The starting design was an 87-residue minibinder of helices and strands, and modelling could not place it on its target with any certainty. That target was the phosphate uptake regulator PhoU from a Thorarchaeota archaeon. Every structure and every effect on binding described here was computed, not measured.

Target sequence: MNTWMIVMHTTRKLNKVRNSFYVYLPKEWIDEYGLDEKSEVRIDRVADGALHVLPSTVTRKQVGPLKLKIEKDESQNVVNLLVGSYIVGADDLELEFTEEIDMATRGEISAWVEKLKGYDILDEHSKNISISDILTTEKEKDVIRKMLRRQFSTTKYMLNGMMEIIETSKLGDHEHIISRDEEVDKNRYFVERVCHLVLRDPSYARDISLSATDALNFSLAAKYVERIADHICGGIQELVTKTSVEAELKKLAAKVAQLYEETTSTFFSIDKKGKRVTENLPGDSSQAFVALRSSSPLIEALENLESARSKKSPSEVLLAMHLERIASYCADIIEIGINRIIEAQL

Starting binder: GLDFDDVPIELEDDDGNVKEITFEELKKLAKKANNVIIEIITSDDGVSMKVTLKTKKGKKIKTQTATAKFDSEADAMAFAKSIVRSL

Here is the predicted structure of the unmutated complex.
């Protein structure tokens, strides 16, 4: 039987005892969370005038098991199904194939499971693979902030590696730099999963201390940082083609690296302990606005190098484009950081 | 101007299988690839563009190669810029 979303809507009359009012909670909700007369609930007032009633014991609701049937001619879709299941927060996944799973497909599934932090293969059969989330660290406070900071830090390492190639005209260990993009992807998938769980489960949101607005902000930032890492890889590939870089482009590239540092500082500015409470908007906002304003002429200068009038080689034009894309994503993240700073003042 | 949807693009996989794809399909493949390498090659016969798409599948790297031909380097560069912009 295919059951659509069941929306519990009930109306109850208030009862008054002395100077206090009470209302009966829905039995289905009480049973869902295993609450009884010894249980406590948390009541949060929200901006639209509603009261949110939450269990005081915080355990996120399990999602799954998901049973996915994969036909012989659909084996290429298995990665999309696996990654999608992870992002939407599925805890248990059963991949059921109509044909025996070949070794190439098993290898691809295994490799992707390694990228999906917390997923592990529990059981393998000729036509079935069972996957579960075995990682409890995603329930810890600050876990999402730590993973996003790692994503920024790994991307900084990659960007500095590209800048070293540009400055020295030596490729060095550029393949190692490009290989770190995998870690940026892994952290992005984890951040997206946590954001999906936060938006779906208020108890989980409370557990990890992440608001719905920051779930949006973190998800966007994670995607933009992943895009920056992609363009770093693209830029390095153009440097493989033509390693020498003219002085004007070197100068602009150094400014992009500086902008990335300012981007990181701006985005996380409100997450510093103690500083968030004592910080006033003009200090941090001033630096963030200066960074944002300085990004525009940098982007424009890079766009001018992309034009036919610049007479740059094809590789230098494409490198300038990659650098412009990096700067543009930095500006987008700075805007998110400014919005986070403003929201903290409300 | 050049309509990118009208540019014939040949996609070759590791096994040598070749098929024709659209510009939109190439952009989608490029977004999913781990590495994208764009080369513009000018010869007496015209300008060709080669896009190498490397995707990590398990411990193996799968390579797809897209090729397209153009009347001028300017057209090839405009096509390449559109791919980079989409990443």
């Amino acid at each position: 039987m295919n059951t659509w979303m069941i929306v519990m809507h009930t109306t109850r009359k208030l009862n008054k005892v002395r100077n206090s009012f009470y209302v009966y909670l829905p039995k289905e909700w009480i049973d869902e969370y295993g609450l009884d007369e010894k249980s406590e609930v948390r009541i949060d007032r929200v901006a639209d005038g509603a009261l949110h009633v939450l269990p005081s014991t915080v355990t996120r609701k399990q999602v799954g098991p998901l049973k996915l049937k994969i036909e012989k001619d659909e084996s290429q879709n298995v990665v999309n199904l696996l990654v999608g299941s992870y992002i939407v927060g599925a805890d248990d996944l059963e991949l059921e194939f109509t044909e025996e799973i070949d070794m190439a497909t098993r290898g691809e599934i295994s490799a992707w499971v390694e990228k999906l932090k917390g997923y592990d293969i529990l059981d393998e059969h000729s036509k079935n693979i069972s996957i579960s989330d075995i990682l409890t660290t995603e329930k810890e406070k600050d876990v999402i902030r730590k993973m996003l900071r790692r994503q920024f830090s790994t991307t900084k390492y990659m960007l500095n590696g590209m800048m070293e190639i540009i400055e020295t005209s030596k490729l060095g260990d550029h393949e190692h730099i490009i290989s770190r993009d995998e870690e940026v992807d892994k952290n992005r998938y984890f951040v997206e999963r946590v954001c999906h769980l936060v938006l779906r489960d208020p108890s989980y949101a409370r557990d990890i201390s992440l608001s719905a607005t920051d779930a949006l902000n973190f998800s966007l930032a994670a995607k933009y940082v992943e895009r920056i890492a992609d363009h770093i890889c693209g830029g390095i590939q153009e440097l493989v083609t033509k390693t020498s870089v003219e002085a004007e482009l070197k100068k602009l590239a150094a400014k992009v690296a500086q902008l990335y540092e300012e981007t990181t500082s701006t985005f996380f500015s409100i997450d510093k302990k103690g500083k968030r409470v004592t910080e006033n908007l003009p200090g941090d906002s001033s630096q963030a606005f200066v960074a944002l304003r300085s990004s525009s002429p940098l982007i424009e200068a890079l766009e001018n190098l992309e034009s036919a009038r610049s007479k740059k080689s094809p590789s230098e034009v494409l490198l300038a484009m990659h650098l412009e894309r990096i700067a543009s994503y930095c500006a987008d993240i700075i805007e998110i950081g400014i919005n986070r700073i403003i929201e903290a003042q409300l | 101007g050049l309509d990118f949807d009208d540019v014939p693009i040949e996609l070759e996989d590791d096994d040598g299988n070749v098929k024709e794809i659209t510009f939109e399909e190439l952009k989608k493949l490029a977004k999913k690839a781990n590495n994208v390498i764009i080369e513009i090659i000018t010869s007496d016969d015209g300008v060709s563009m080669k896009v190498t798409l490397k995707t990590k599948k398990g411990k193996k790297i799968k390579t797809q190669t897209a090729t397209a031909k153009f009347d001028s380097e300017a057209d090839a560069m405009a096509f390449a810029k559109s791919i980079v912009r989409s990443l």

Each mutant was made from the best design so far, called the parent. All changes were to the binder.

The first mutant combined A74D and K81R, with no effect on affinity expected. Both positions lay in the binder's second helix. In the mutant's model, Asp74 rested against the target's Ala308, while Arg81 lay along Met321 and held Glu306 through a salt bridge and a hydrogen bond to its backbone. Plausible as these contacts looked, the starting design remained the parent.

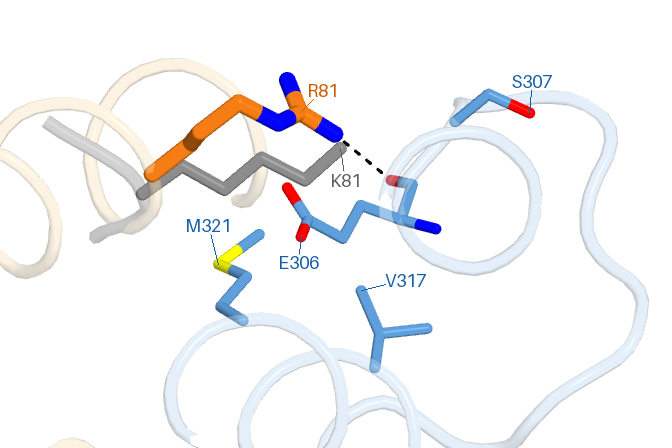
K81R, with the old side chain in gray, the new in orange, and target residues Glu306, Ser307, Val317 and Met321 in blue. In every panel, a dashed line is a polar contact in that particular model; the description keeps to bonds found in a majority of the models.

With K81R alone, predicted affinity seemed about the same as the parent's. Arginine again paired its positive tip with the target's Glu306 and leaned on Met321. Lysine is also long and positive, which may be why the swap mattered little.

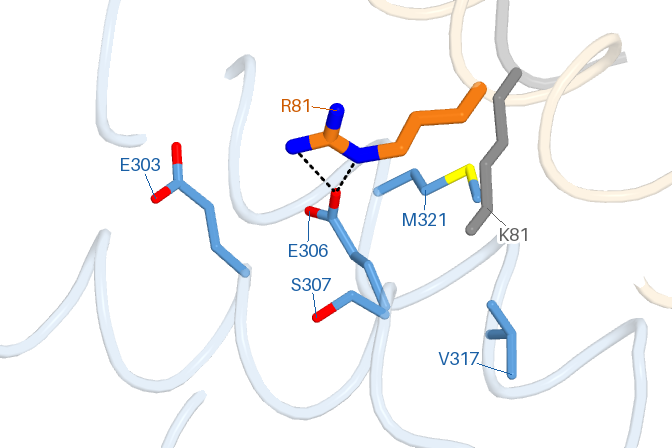
K81R beside target residues Glu303, Glu306, Ser307, Val317 and Met321.

Together, E39H, A74D and K81R were a predicted gain for binding. His39, on the binder's third strand, touched the target's Thr241 and hydrogen-bonded to it, while Arg81 bridged to Glu306 and Asp74 grazed Ala308. Only E39H separated this mutant from the first, so it appeared to make the difference in this background. Besides offering a hydrogen bond, it removed a negative charge, perhaps useful against a site rich in glutamate. All three changes were carried forward.

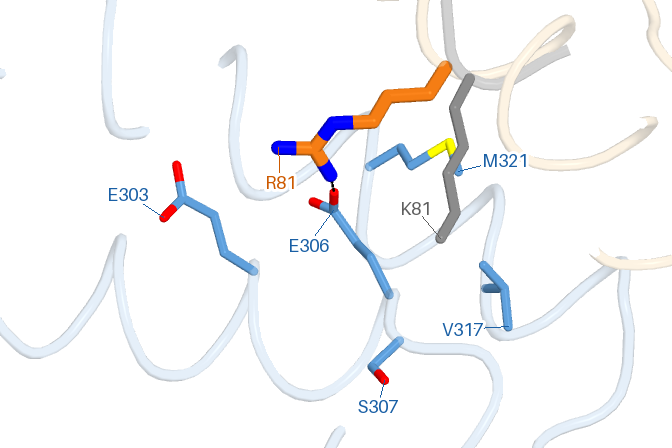
K81R in the triple mutant, with target residues Glu303, Glu306, Ser307, Val317 and Met321.

If tested, the mutant with K56H, K57N and V84G would be expected to come out far behind the parent. Lys56 and Lys57, on the binder's fourth strand, had formed salt bridges with the target's Glu182 and Glu108, and Val84 in the second helix had nestled against Met321 and His322. The mutant could not be placed reliably. Lost charge pairs, lost packing and glycine's tendency to loosen a helix could each have contributed.

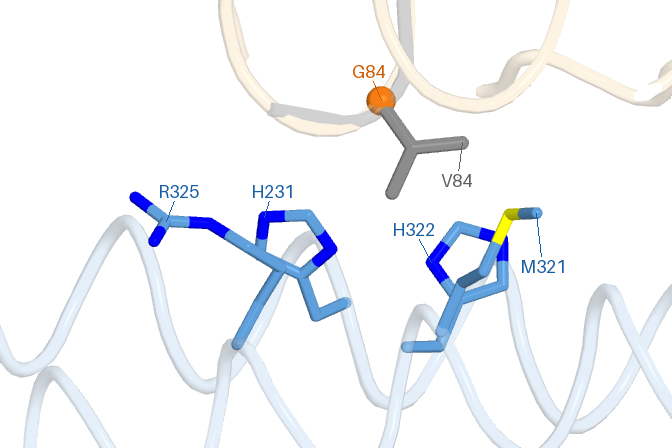
V84G, overlaid on the parent's pose, with target residues His231, Met321, His322 and Arg325.

Introduced into this binder, D74F was a predicted setback. Asp74 had only brushed the target's Ala308, and phenylalanine found no lasting partner at all. The binder's Leu87 picked up a contact with the target's His231, but that did not compensate. A large, oily ring probably had nowhere to bury itself at this edge of the interface.

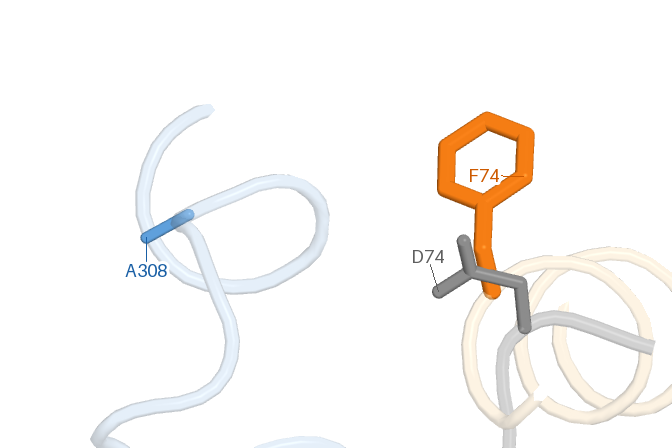
D74F and the target's Ala308.

Modelling I40Q suggested much better binding. On the third strand, isoleucine had made glancing contact with the target's Pro314 and Leu318, whereas glutamine settled against Pro314. Elsewhere, the binder's Met77 gained contact with the target's Met321, although its Lys31 came near the similarly charged target residue Arg227. A flexible side chain may have let the binder seat more closely, but the contacts did not fully explain so large a gain. This mutant became the parent.

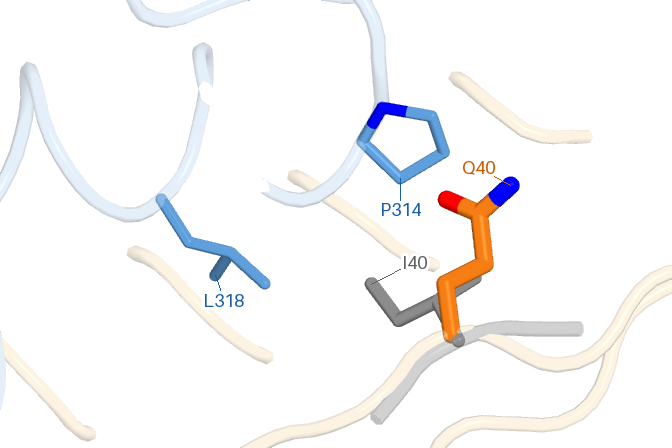
I40Q with target residues Pro314 and Leu318.

For N35W, E73I and D74Q, the computed effect on affinity was strongly detrimental. Asn35 on the third strand had skimmed the target's Ile178 and Gln237, and tryptophan pressed against Ile178 and Cys233. Ile73 lost glutamate's faint contact with the target's Ala308, while Gln74 leaned on that residue more firmly. Meanwhile, the binder's Met77 came away from the target's Pro314. The new packing may have cost a better fit elsewhere, even though the binder's Lys31 no longer crowded Arg227.

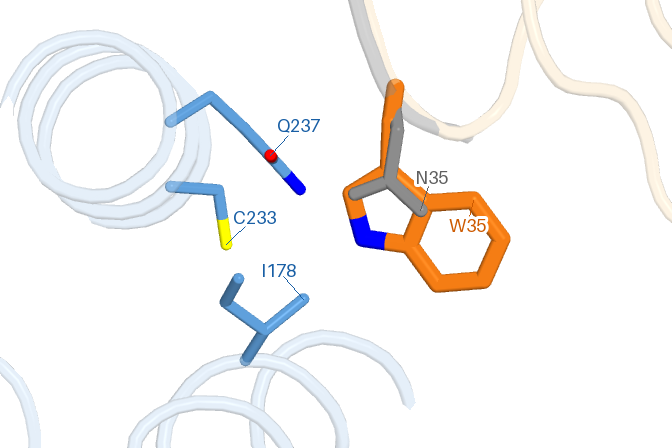
N35W with target residues Ile178, Cys233 and Gln237.

The pair I38L and M77Y was a computed gain for binding. Leu38 on the third strand met the target's Leu318, as isoleucine had. In the second helix, Tyr77 kept methionine's contacts with the target's Pro314, Val317 and Met321, gave up Leu318, and added Ser307 and Ala308, a largely nonpolar patch suited to a broad ring.

Polar contacts changed too. The binder's Asp74 and Arg81 gained hydrogen bonds to the target backbone at Ala308 and Glu306, its Arg85 gained a salt bridge with Glu306, and close approaches of positive charge to the target's Arg227 and Arg325 disappeared. The whole helix seemed better seated, though neither change could be credited alone. Both were kept.

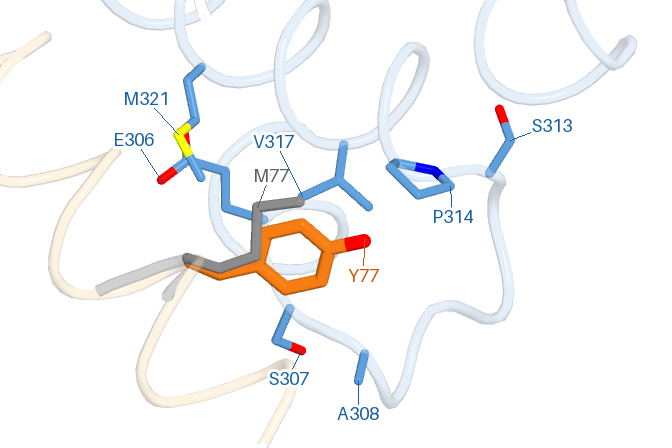
M77Y among target residues Glu306, Ser307, Ala308, Ser313, Pro314, Val317 and Met321.

With K57V, D74E and R81M, modelled affinity was far lower than the parent's. Valine and methionine could not replace the salt bridges to the target's Glu108 and Glu306, and glutamate lengthened the side chain that had bonded to the backbone of Ala308. No dependable binding arrangement emerged. The missing positive charges were plausible causes, but were not tested separately.

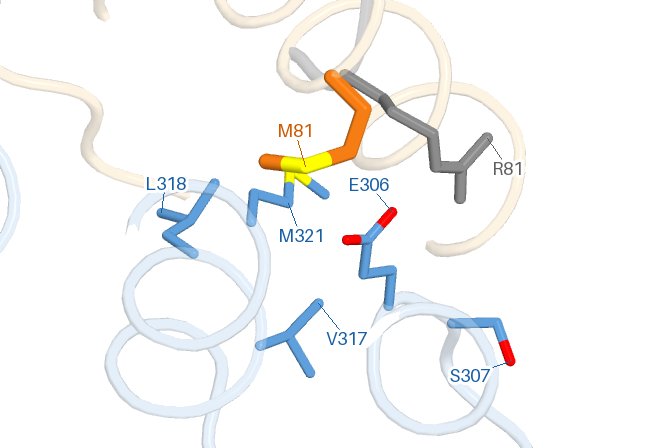
R81M, overlaid on the parent's pose, with target residues Glu306, Ser307, Val317, Leu318 and Met321.

A mutant carrying V36N, Q40P and R85Y was predicted to finish far behind the parent. Arg85 in the second helix had paired with the target's Glu303, Glu306 and Glu324. Tyrosine hydrogen-bonded to Glu324 and lay against Arg325, but offered that acidic cluster no charge. On the third strand, Asn36 made only light contact with the target's Gly234 and Gln237, and Pro40 sat against Pro314, although proline can disrupt a strand's hydrogen bonding. The binder's Asp74, Tyr77 and Ala80 also lost contacts, suggesting a wider disturbance.

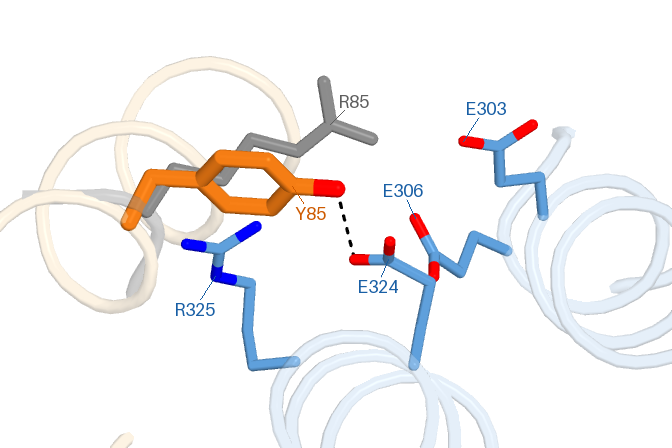
R85Y with target residues Glu303, Glu306, Glu324 and Arg325.

Brought into the parent, K56N and R85L were a major setback for predicted binding. Lys56 had paired with the target's Glu182, and Arg85 with the acidic cluster. With both replaced by neutral residues, the binder had no clear position on the target. This again suggested that complementary charge mattered, without showing which site mattered more.

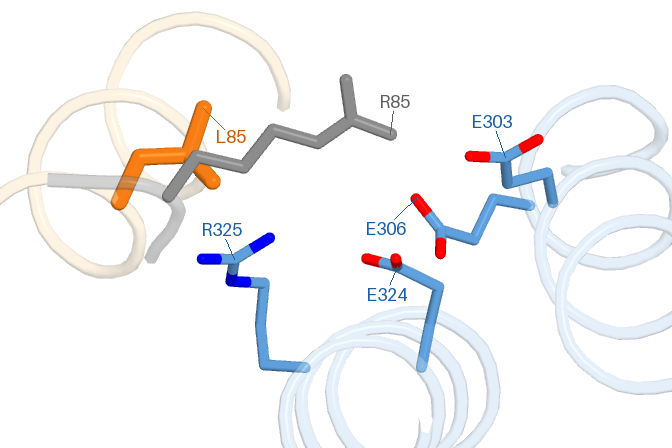
R85L with target residues Glu303, Glu306, Glu324 and Arg325.

Calculations on D74L with V84Y pointed to much poorer binding. Leucine could not supply aspartate's hydrogen bond to the target's Ala308, and tyrosine may have been too bulky for the spot valine had filled against Met321 and His322. The mutant's placement was too uncertain to confirm either explanation.

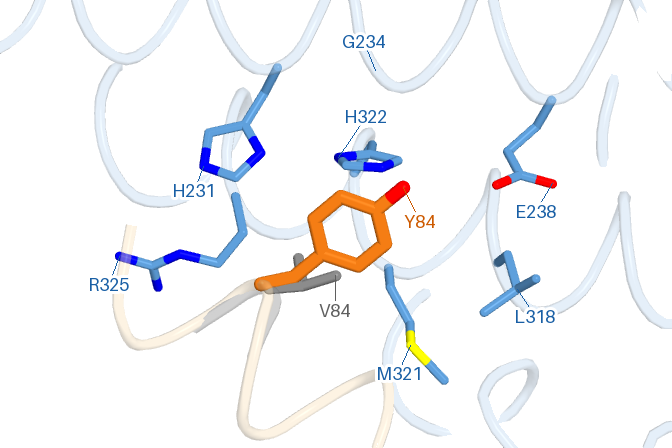
V84Y, overlaid on the parent's pose, with target residues His231, Gly234, Glu238, Leu318, Met321, His322 and Arg325.

The expected effect of L38H and H39Q on affinity was severely detrimental. Leu38 had made a hydrophobic contact with the target's Leu318, while His39 by then only grazed Thr241 and Leu318. The mutant found no convincing fit. Putting a polar ring against a leucine was a likely penalty, though the loss of His39 may have shared the blame.

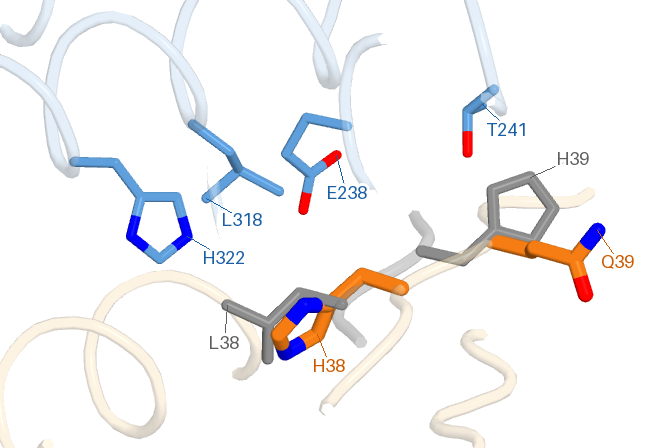
L38H and H39Q with target residues Glu238, Thr241, Leu318 and His322.

The combination of D74A, Y77M and V84I was modelled as binding-neutral. Ala74 lost the hydrogen bond to the target's Ala308, and Met77 traded Ser307 and Ala308 for Leu318 while keeping Pro314, Val317 and Met321. Ile84 retained valine's contacts and also reached the target's Arg325. That extra packing may have offset the losses, which included contacts made by the binder's Ala80, Arg81 and Leu87. The parent was retained.

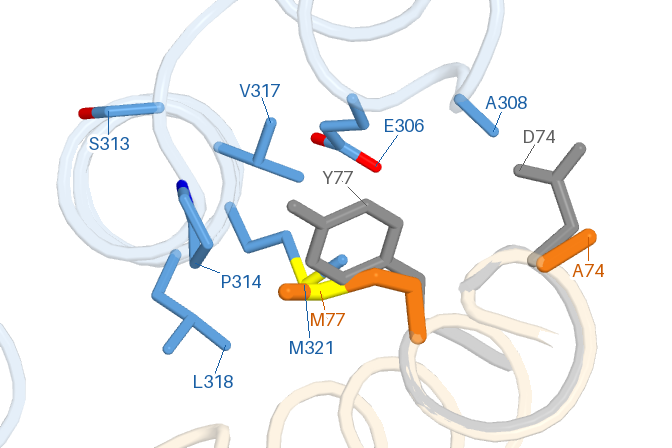
Y77M and D74A with target residues Glu306, Ala308, Ser313, Pro314, Val317, Leu318 and Met321.

Added to this binder, D74N, Y77I and L87V were a predicted step backward. Asn74 merely brushed the target's Ala308, and Ile77 no longer reached Pro314 or Met321. At the binder's tail, Val87 still met the target's His231, but its backbone lost the hydrogen bond to Tyr329. The binder's arginines also loosened their hold on Glu306, although Arg81 gained a bridge to Glu303. Thinner coverage of the nonpolar patch was one possible cause among several.

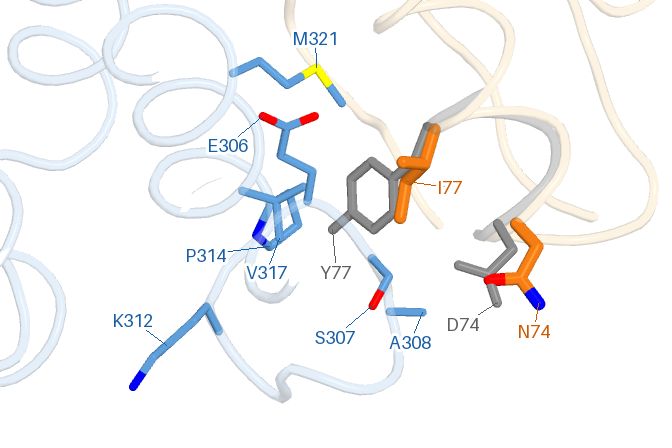
Y77I and D74N with target residues Glu306, Ser307, Ala308, Lys312, Pro314, Val317 and Met321.

The best design overall was therefore the eighth mutant, which carried I38L, E39H, I40Q, A74D, M77Y and K81R. It was predicted to bind far better than the starting design, with a confidently modelled interface.

Final binder: GLDFDDVPIELEDDDGNVKEITFEELKKLAKKANNVILHQITSDDGVSMKVTLKTKKGKKIKTQTATAKFDSEDDAYAFARSIVRSL

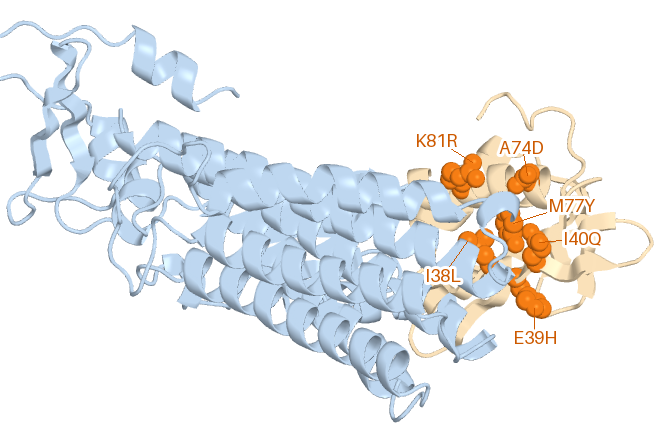
The final complex, with the target in pale blue, the binder in pale orange, and side chains that differ from the start as orange spheres.

The predictions favored a binder that covered the target's nonpolar patch at Pro314, Val317, Leu318 and Met321. The second helix did most of this, with tyrosine or methionine at 77, alanine at 80, and valine or isoleucine at 84. The third strand added an aliphatic residue at 38, with histidine favored at 39 and glutamine at 40. The binder's Ile37 and Leu87 extended the footprint to the target's Gln237, His231 and Tyr329.

Around that patch, the models favored positive side chains facing the target's glutamates: Lys56 for Glu182, Lys57 for Glu108, Arg81 for Glu306, and Arg85 for the acidic cluster. Position 74 did best with aspartate or alanine, and phenylalanine there was the one liability shown on its own. The other warnings came from combined changes, so were less certain: avoid neutralizing those lysines and arginines, and avoid a polar residue at 38, proline at 40, a short branched side chain at 77, and glycine or a bulky ring at 84.